Engineer: The target is a bacterial bacteriocin-protection protein of the YdeI/OmpD-associated family.

Target sequence: MQIKFFKSKNEFHKWLQKNHDKASEVWIGFYKKDSGKKGITNQEALDEALCFGWIDGIRKAVDEISYCNRYTPRTTRSKWSKINTEHVQRLMKDGLIQPAGLAAVNAAKADGRWDAAYASPKNSEVPEEFLKQLKKNKKASATFKKLDRRNLFSIAYRLQNAKKQETRDRMIQRFIEKLEQGEPIV

Starting minibinder: SEELKEFIKSLYEKGIRSEKEMLEEYQKYLEENKGFSKMSSFTKLYYSLIFKNAVDEFEKELE

In silico complex, binder last:
């Protein structure tokens, strides 16, 4: 594994211009803030990668003052996060997106990955109003404790995105009834 | 969205009212328009959740 430390975003930009459609990966090294060393920042590297249809992945420690991330071209299976759609929209507005980056965006729009990015599983906490009702039902609580991450995300997403309280109340009741029967939500 | 609301309304007019059947029809629509079968598990989940919420809102408005 060879790790590259770029001096600046411009050096990485030039590397991408030459290599983005030929290379399968690059491991980029970053210095920690308190190291006293300068180089490309993590955000600068991500912005440049997004411009060329690349994305960061696995992070690894290198030594006491540095770490690295693996960067790869996006594929038709690459996920999009809400944060990265926002970064790309900014980069498009600023005129920085390259043809390969635009192609990656258009592919994600065509197959629903772009739309789904707004539901990215983060902060999938089940609302307190559901938990209060759940604890009144011993059987449903037992089933709930066994639920996988998909089910927990689904409960949280549906309740957080119901517009009317009446709709949320009905959802809560139906979810608890399914759980009482020993059934998952999804 | 207004498109999703109109889609649900069209299913109701055809007598398709069960959540299971409505979701199946929506998945056929997604296959024709976005390639549902090729979507990741998460993307499939995302579309099912927004559809189920839209159905719940539509049904509440009918009362």
């Amino acid at each position: 594994m060879q790790i590259k430390f770029f001096k600046s975003k411009n050096e990485f930009h030039k590397w991408l211009q030459k290599n983005h459609d030929k290379a399968s990966e690059v491991w980029i090294g970053f210095y920690k803030k308190d190291s006293g060393k300068k180089g490309i920042t993590n955000q600068e590297a991500l912005d440049e990668a997004l411009c060329f249809g690349w994305i960061d992945g696995i992070r690894k420690a290198v030594d006491e003052i540095s770490y690295c991330n693996r960067y790869t071209p996006r594929t038709t299976r690459s996920k999009w996060s809400k944060i990265n759609t926002e970064h790309v929209q900014r980069l498009m507005k600023d005129g920085l997106i390259q043809p390969a980056g635009l192609a990656a965006v258009n592919a994600a729009k065509a197959d629903g990955r772009w739309d789904a990015a707004y539901a990215s599983p983060k902060n999938s906490e089940v609302p307190e109003e559901f938990l209060k009702q759940l604890k009144k039902n011993k059987k449903a609580s037992a089933t709930f404790k066994k639920l996988d991450r998909r089910n927990l995300f689904s409960i949280a997403y549906r309740l957080q995105n119901a517009k009317k309280q009446e709709t949320r109340d009905r959802m809560i009741q139906r979810f608890i009834e399914k759980l009482e029967q020993g059934e998952p939500i999804v | 969205s207004e498109e999703l609301k109109e889609f649900i309304k069209s299913l109701y007019e055809k007598g398709i009212r069960s959540e299971k059947e409505m979701l199946e029809e929506y998945q056929k629509y997604l296959e024709e328009n976005k390639g549902f079968s090729k979507m990741s598990s998460f993307t499939k989940l995302y579309y099912s959740l927004i559809f189920k919420n839209a159905v719940d809102e539509f049904e509440k408005e009918l009362e």

Analyst: Every structure and outcome here is computed, and none is measured.

Engineer: Does the binder's E63Q mutant bind more tightly than the starting design?

Analyst: No, predicted binding is weaker. E63, the binder's last residue, has no steady contact with the target, and the mutant cannot be placed with confidence, so the contacts don't explain the loss.

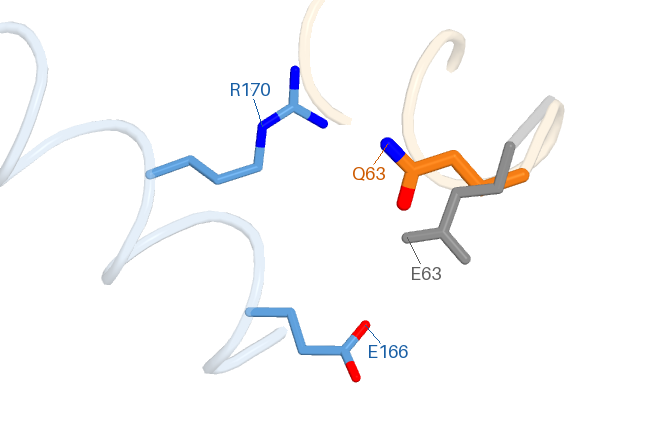
E63Q laid onto the earlier pose near target E166 and R170, with the old side chain gray, the new one orange and target residues blue. Only one of the repeated predictions is pictured each time, with dashes for its possible hydrogen bonds; the text counts only contacts that most of the models share.

Engineer: What does D56A do to binding?

Analyst: It weakens predicted binding. D56, on binder helix 3, forms salt bridges with target R158 and R174 and rests against M171. Alanine cannot pair with those arginines, which may be the cause, though the mutant's pose is uncertain.

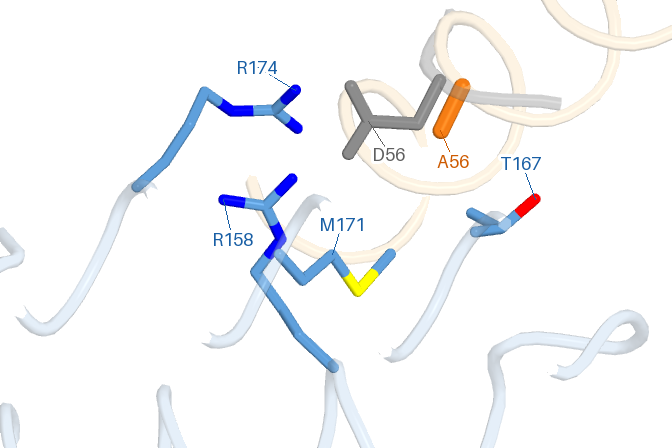
D56A laid onto the earlier pose, with target R158, M171 and R174.

Engineer: Can I order K60T without worrying about losing binding?

Analyst: Yes, binding is expected to improve greatly. K60, on helix 3, pairs with target E166 but brings its positive charge close to R170. Threonine still lies against E166 and hydrogen-bonds to target T167 and R170. Binder D56 and E57 also gain contacts, including a bond from E57 to the backbone of target K164. A short, neutral side chain probably relieves repulsion and lets the helix settle. This becomes the best design so far.

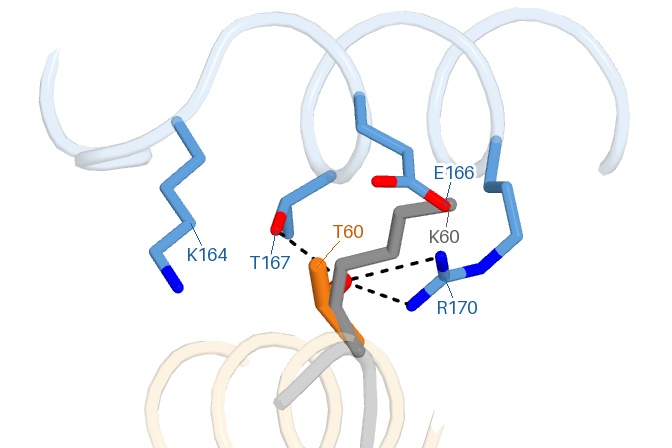
K60T with target K164, E166, T167 and R170.

Engineer: Identify the impact of Y46M with K52L on binding strength.

Analyst: Predicted strength increases, and both helix 3 mutations are carried forward. Y46 bonds to the backbone of target D115 and touches A116 and A119, whereas methionine lies against target F153 and Y157. Binder position 52 contacts target R158 as either lysine or leucine, and binder T43 leaves target G112. Flexible methionine may suit the aromatic surface, and leucine removes a positive charge beside an arginine, but their contributions can't be separated.

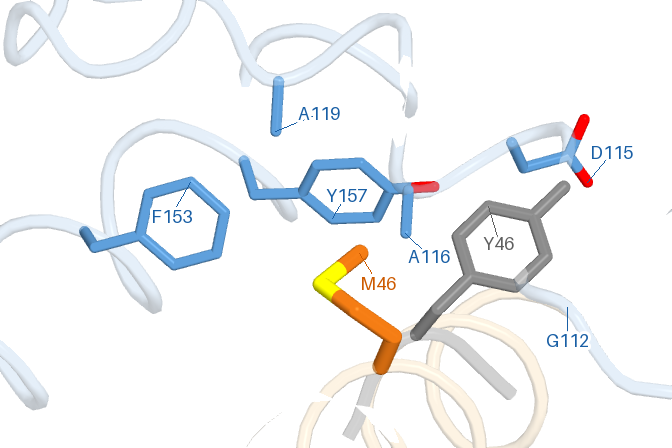
Y46M with target D115, A116, A119, F153 and Y157.

Engineer: Where does the mutant with N53I and E57Q stand relative to the best design so far?

Analyst: Far behind in predicted binding. On helix 3, N53 hydrogen-bonds to the backbone and side chain of target R158, while E57 bonds to target T167 and the backbone of K163 and K164. Isoleucine offers only packing, against target Y157, R158 and N161, glutamine just grazes T167, and the binder shifts. The lost hydrogen bonds are a likely cause, though either mutation could dominate.

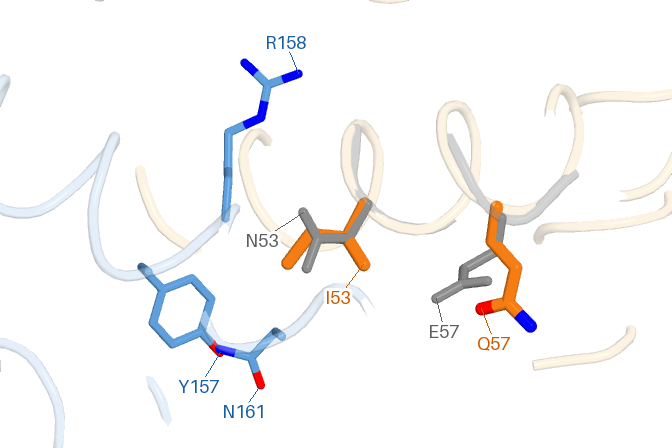
N53I and E57Q with target Y157, R158 and N161, the old binder laid onto the new pose.

Engineer: Is complex formation favoured or disfavoured by T60D?

Analyst: Strongly disfavoured in the prediction. Aspartate keeps the bond to target T167 and forms a salt bridge with R170, but puts negative charge beside E166. Binder E57 also loses its hydrogen bonds to the target. With opposite target charges flanking this spot, a charged side chain seems to attract one while repelling the other.

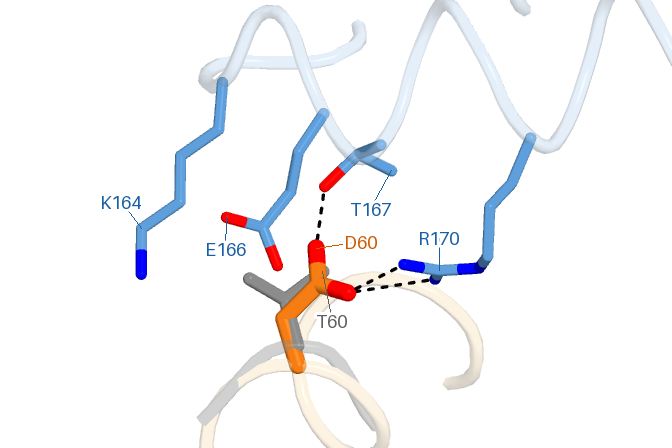
T60D with target E166, T167 and R170, the old binder laid onto the new pose.

Engineer: Does the mutant with L45A and D56A bind more tightly than the best design so far?

Analyst: No, modelled binding is weaker. L45, on helix 3, leans on target R150 and F153, and alanine loses those contacts. Binder A56 keeps a backbone hydrogen bond to target R170 but gives up the salt bridges and the M171 contact. Either truncation could contribute, and new contacts elsewhere apparently don't compensate.

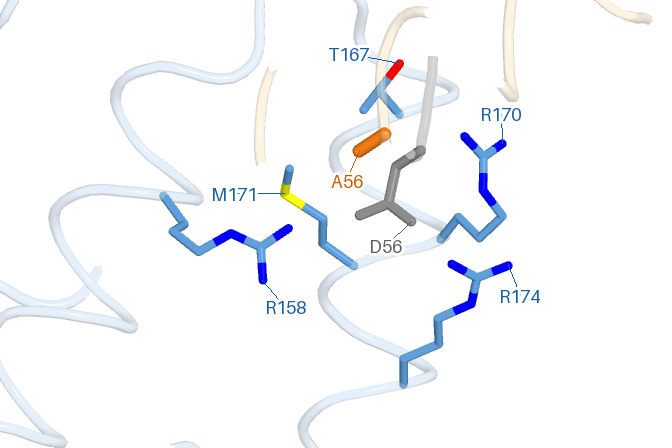
D56A with target R158, R170, M171 and R174.

Engineer: What do Y47K and T60D together do to binding?

Analyst: They weaken computed binding. Position 47, on helix 3, makes no lasting target contact with either side chain. Binder D60 again pairs with target R170 while binder E57 loses its hydrogen bonds. Since T60D is harmful alone, it is the likelier cause.

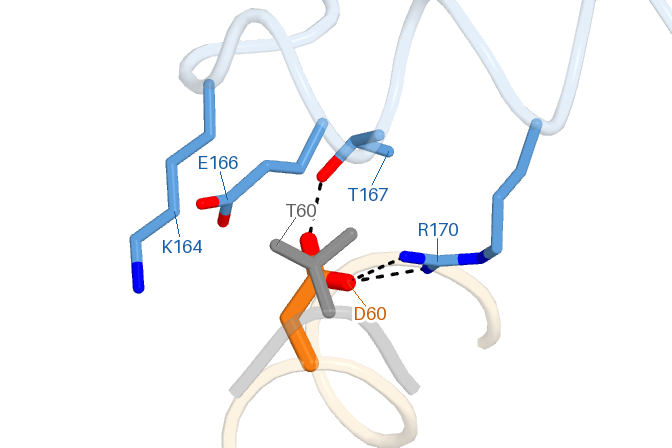
T60D with target K164, E166, T167 and R170.

Engineer: Can I order K38R with L45F without risking binding?

Analyst: No, binding is expected to drop. Binder loop position 38 has no steady partner on the target before or after. Phenylalanine at 45 meets target R150 and F153 just as leucine does, while binder N53 loses touch with target M171. The rigid ring may fit less well, but the contacts give no clear explanation.

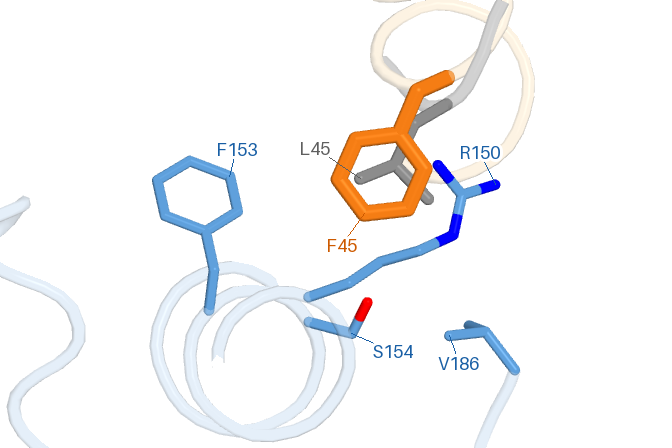
L45F with target R150, F153, S154 and V186.

Engineer: Identify the impact of E19I with L49V.

Analyst: Predicted binding strength decreases sharply. Isoleucine at 19, on binder helix 2, removes a salt bridge to target K178. L49, on helix 3, nestles among target F153, S154, Y157 and R158, and the shorter valine no longer reaches F153. That may leave a hydrophobic gap, although this pair alone can't apportion the loss.

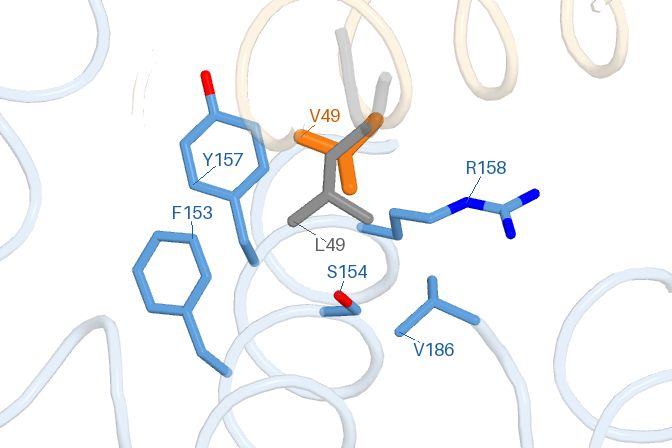
L49V with target F153, S154, Y157 and R158.

Engineer: Where does T60D with E63Q stand against the best design so far?

Analyst: Behind it in predicted binding. Glutamine at 63 removes a negative charge near target E166 and makes no steady contact. Binder D60 engages target T167 and R170, but the pose moves and binder E57 again loses its hydrogen bonds. That disruption accompanies each T60D mutant, suggesting that the aspartate causes it.

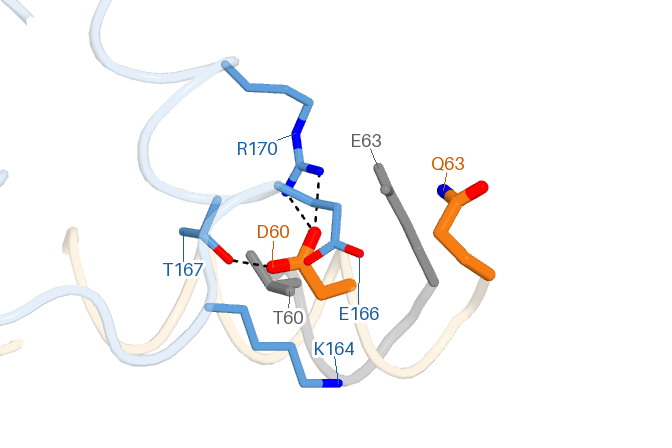
T60D and E63Q with target K164, E166, T167 and R170.

Engineer: Does E19A favour or disfavour complex formation?

Analyst: Neither; predicted binding is about the same, and E19 stays. Alanine drops the salt bridge to target K178, so that bridge looks dispensable. This points toward L49V as the main problem in the earlier pair, although alanine and isoleucine at 19 need not behave alike.

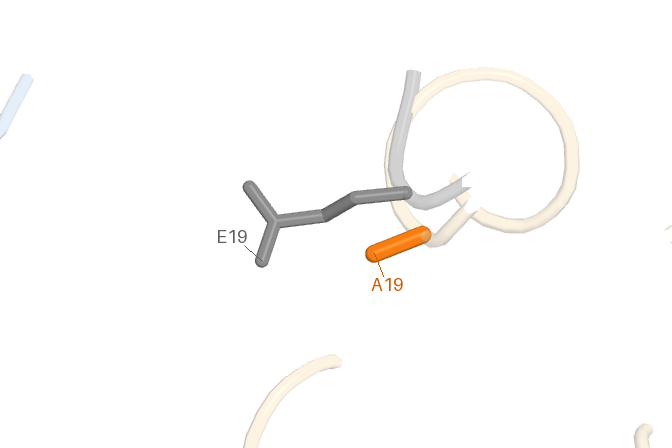
E19A, the old binder laid onto the new pose, with no target residue close enough to draw.

Engineer: Does the N53F mutant bind more tightly than the best design so far?

Analyst: No, predicted binding is far weaker. N53 hydrogen-bonds to target R158 and touches M171, whereas the mutant has no reliable pose. Phenylalanine, like isoleucine, cannot make those side-chain bonds, so the site appears to need a small polar group.

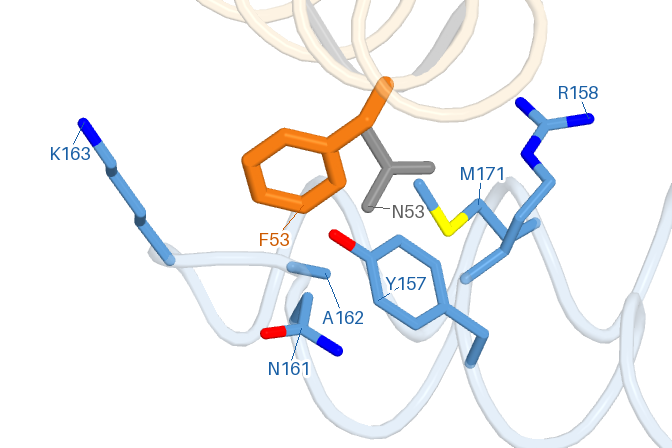
N53F laid onto the earlier pose, with target Y157, R158, N161 and M171.

Engineer: What does L45D with Y47H do to binding?

Analyst: It weakens modelled binding. Aspartate trades leucine's packing against target R150 and F153 for a salt bridge with R150, and the binder moves. Histidine at 47, like tyrosine, finds no stable contact. The charge pair may be a poor substitute for nonpolar packing, though neither mutation is isolated.

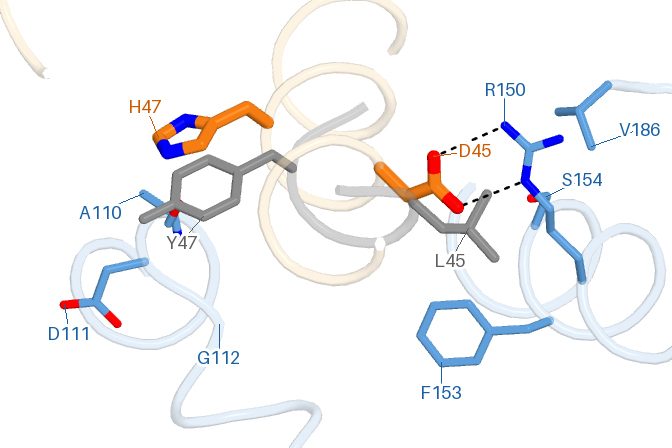
L45D and Y47H with target D111, G112, R150 and F153.

Engineer: Can I order E57F without worrying about losing binding?

Analyst: No, binding is predicted to fall steeply. Glutamate bonds to target T167 and the loop backbone at K163 and K164, while phenylalanine only brushes K164. The pose changes, and binder N53, D56 and T60 lose contacts too. A carboxylate can accept hydrogen bonds from backbone amides, which probably anchors this end of the helix.

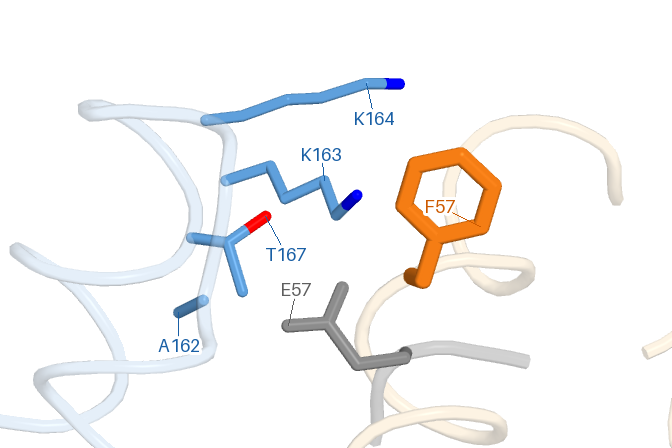
E57F with target A162, K163, K164 and T167.

Engineer: Identify the impact of D56A with T60I.

Analyst: Predicted binding strength increases, and both mutations are kept. Binder A56 loses the salt bridges to target R158 and R174 and only skims the surface. Isoleucine at 60 replaces threonine's hydrogen bonds with packing against target E166, T167 and R170, and the backbone of binder L52 gains a bond to target R158. Since the earlier D56A mutants fall behind, isoleucine plausibly drives the gain by covering the nonpolar parts of those side chains, but no mutant isolates T60I.

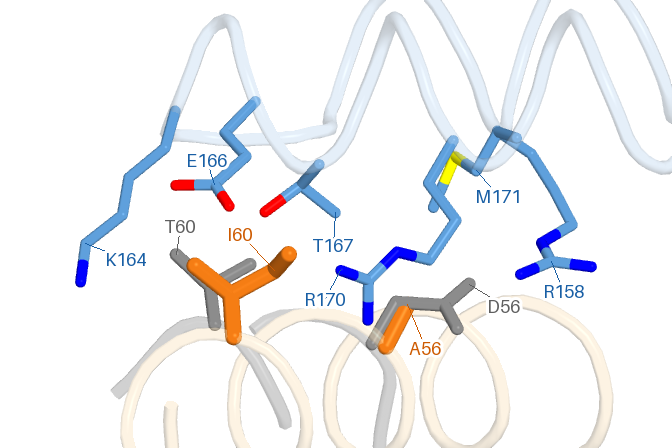
T60I and D56A with target R158, E166, T167, R170 and M171, the old binder laid onto the new pose.

Engineer: Which design is best overall?

Analyst: That last mutant, which differs from the start by Y46M, K52L, D56A and K60I. Its predicted binding is far better than the starting design's, and its interface is modelled with confidence.

Final sequence: SEELKEFIKSLYEKGIRSEKEMLEEYQKYLEENKGFSKMSSFTKLMYSLIFLNAVAEFEIELE

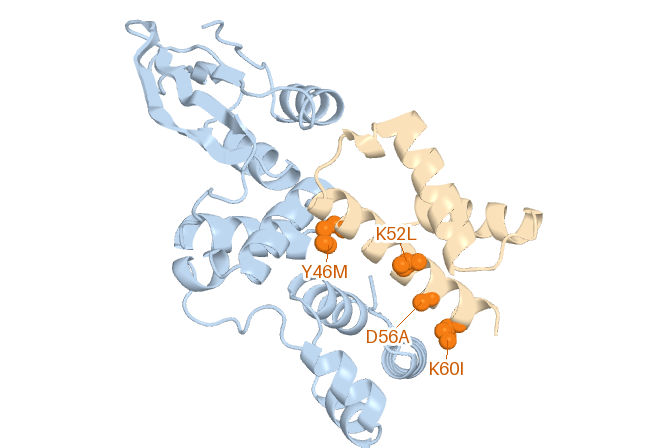
The whole final complex, with the target pale blue, the binder pale orange and side chains that differ from the start as orange spheres.

Engineer: What does this target want from a binder?

Analyst: The predictions favour an interface carried by binder helix 3. Its hydrophobic stretch, F42, L45, M46, L49 and I50, covers the target surface around R150, F153 and Y157. Leucine looks preferable at 45 and 49, and methionine at 46, though that evidence comes from paired mutations.

Farther along, they favour polar anchors: binder N53 for target R158 and N161, and binder E57 for target T167 and the backbone of K163 and K164. Binder position 60 does best with a neutral, beta-branched side chain, threonine or isoleucine, between target E166 and R170.

They argue against lysine or aspartate at 60, hydrophobic replacements at 53 or 57, and shortening the leucines at 45 and 49. Removing binder D56 comes out ahead only alongside I60. An added salt bridge is no assurance of better predicted binding when it costs packing or neighbouring hydrogen bonds.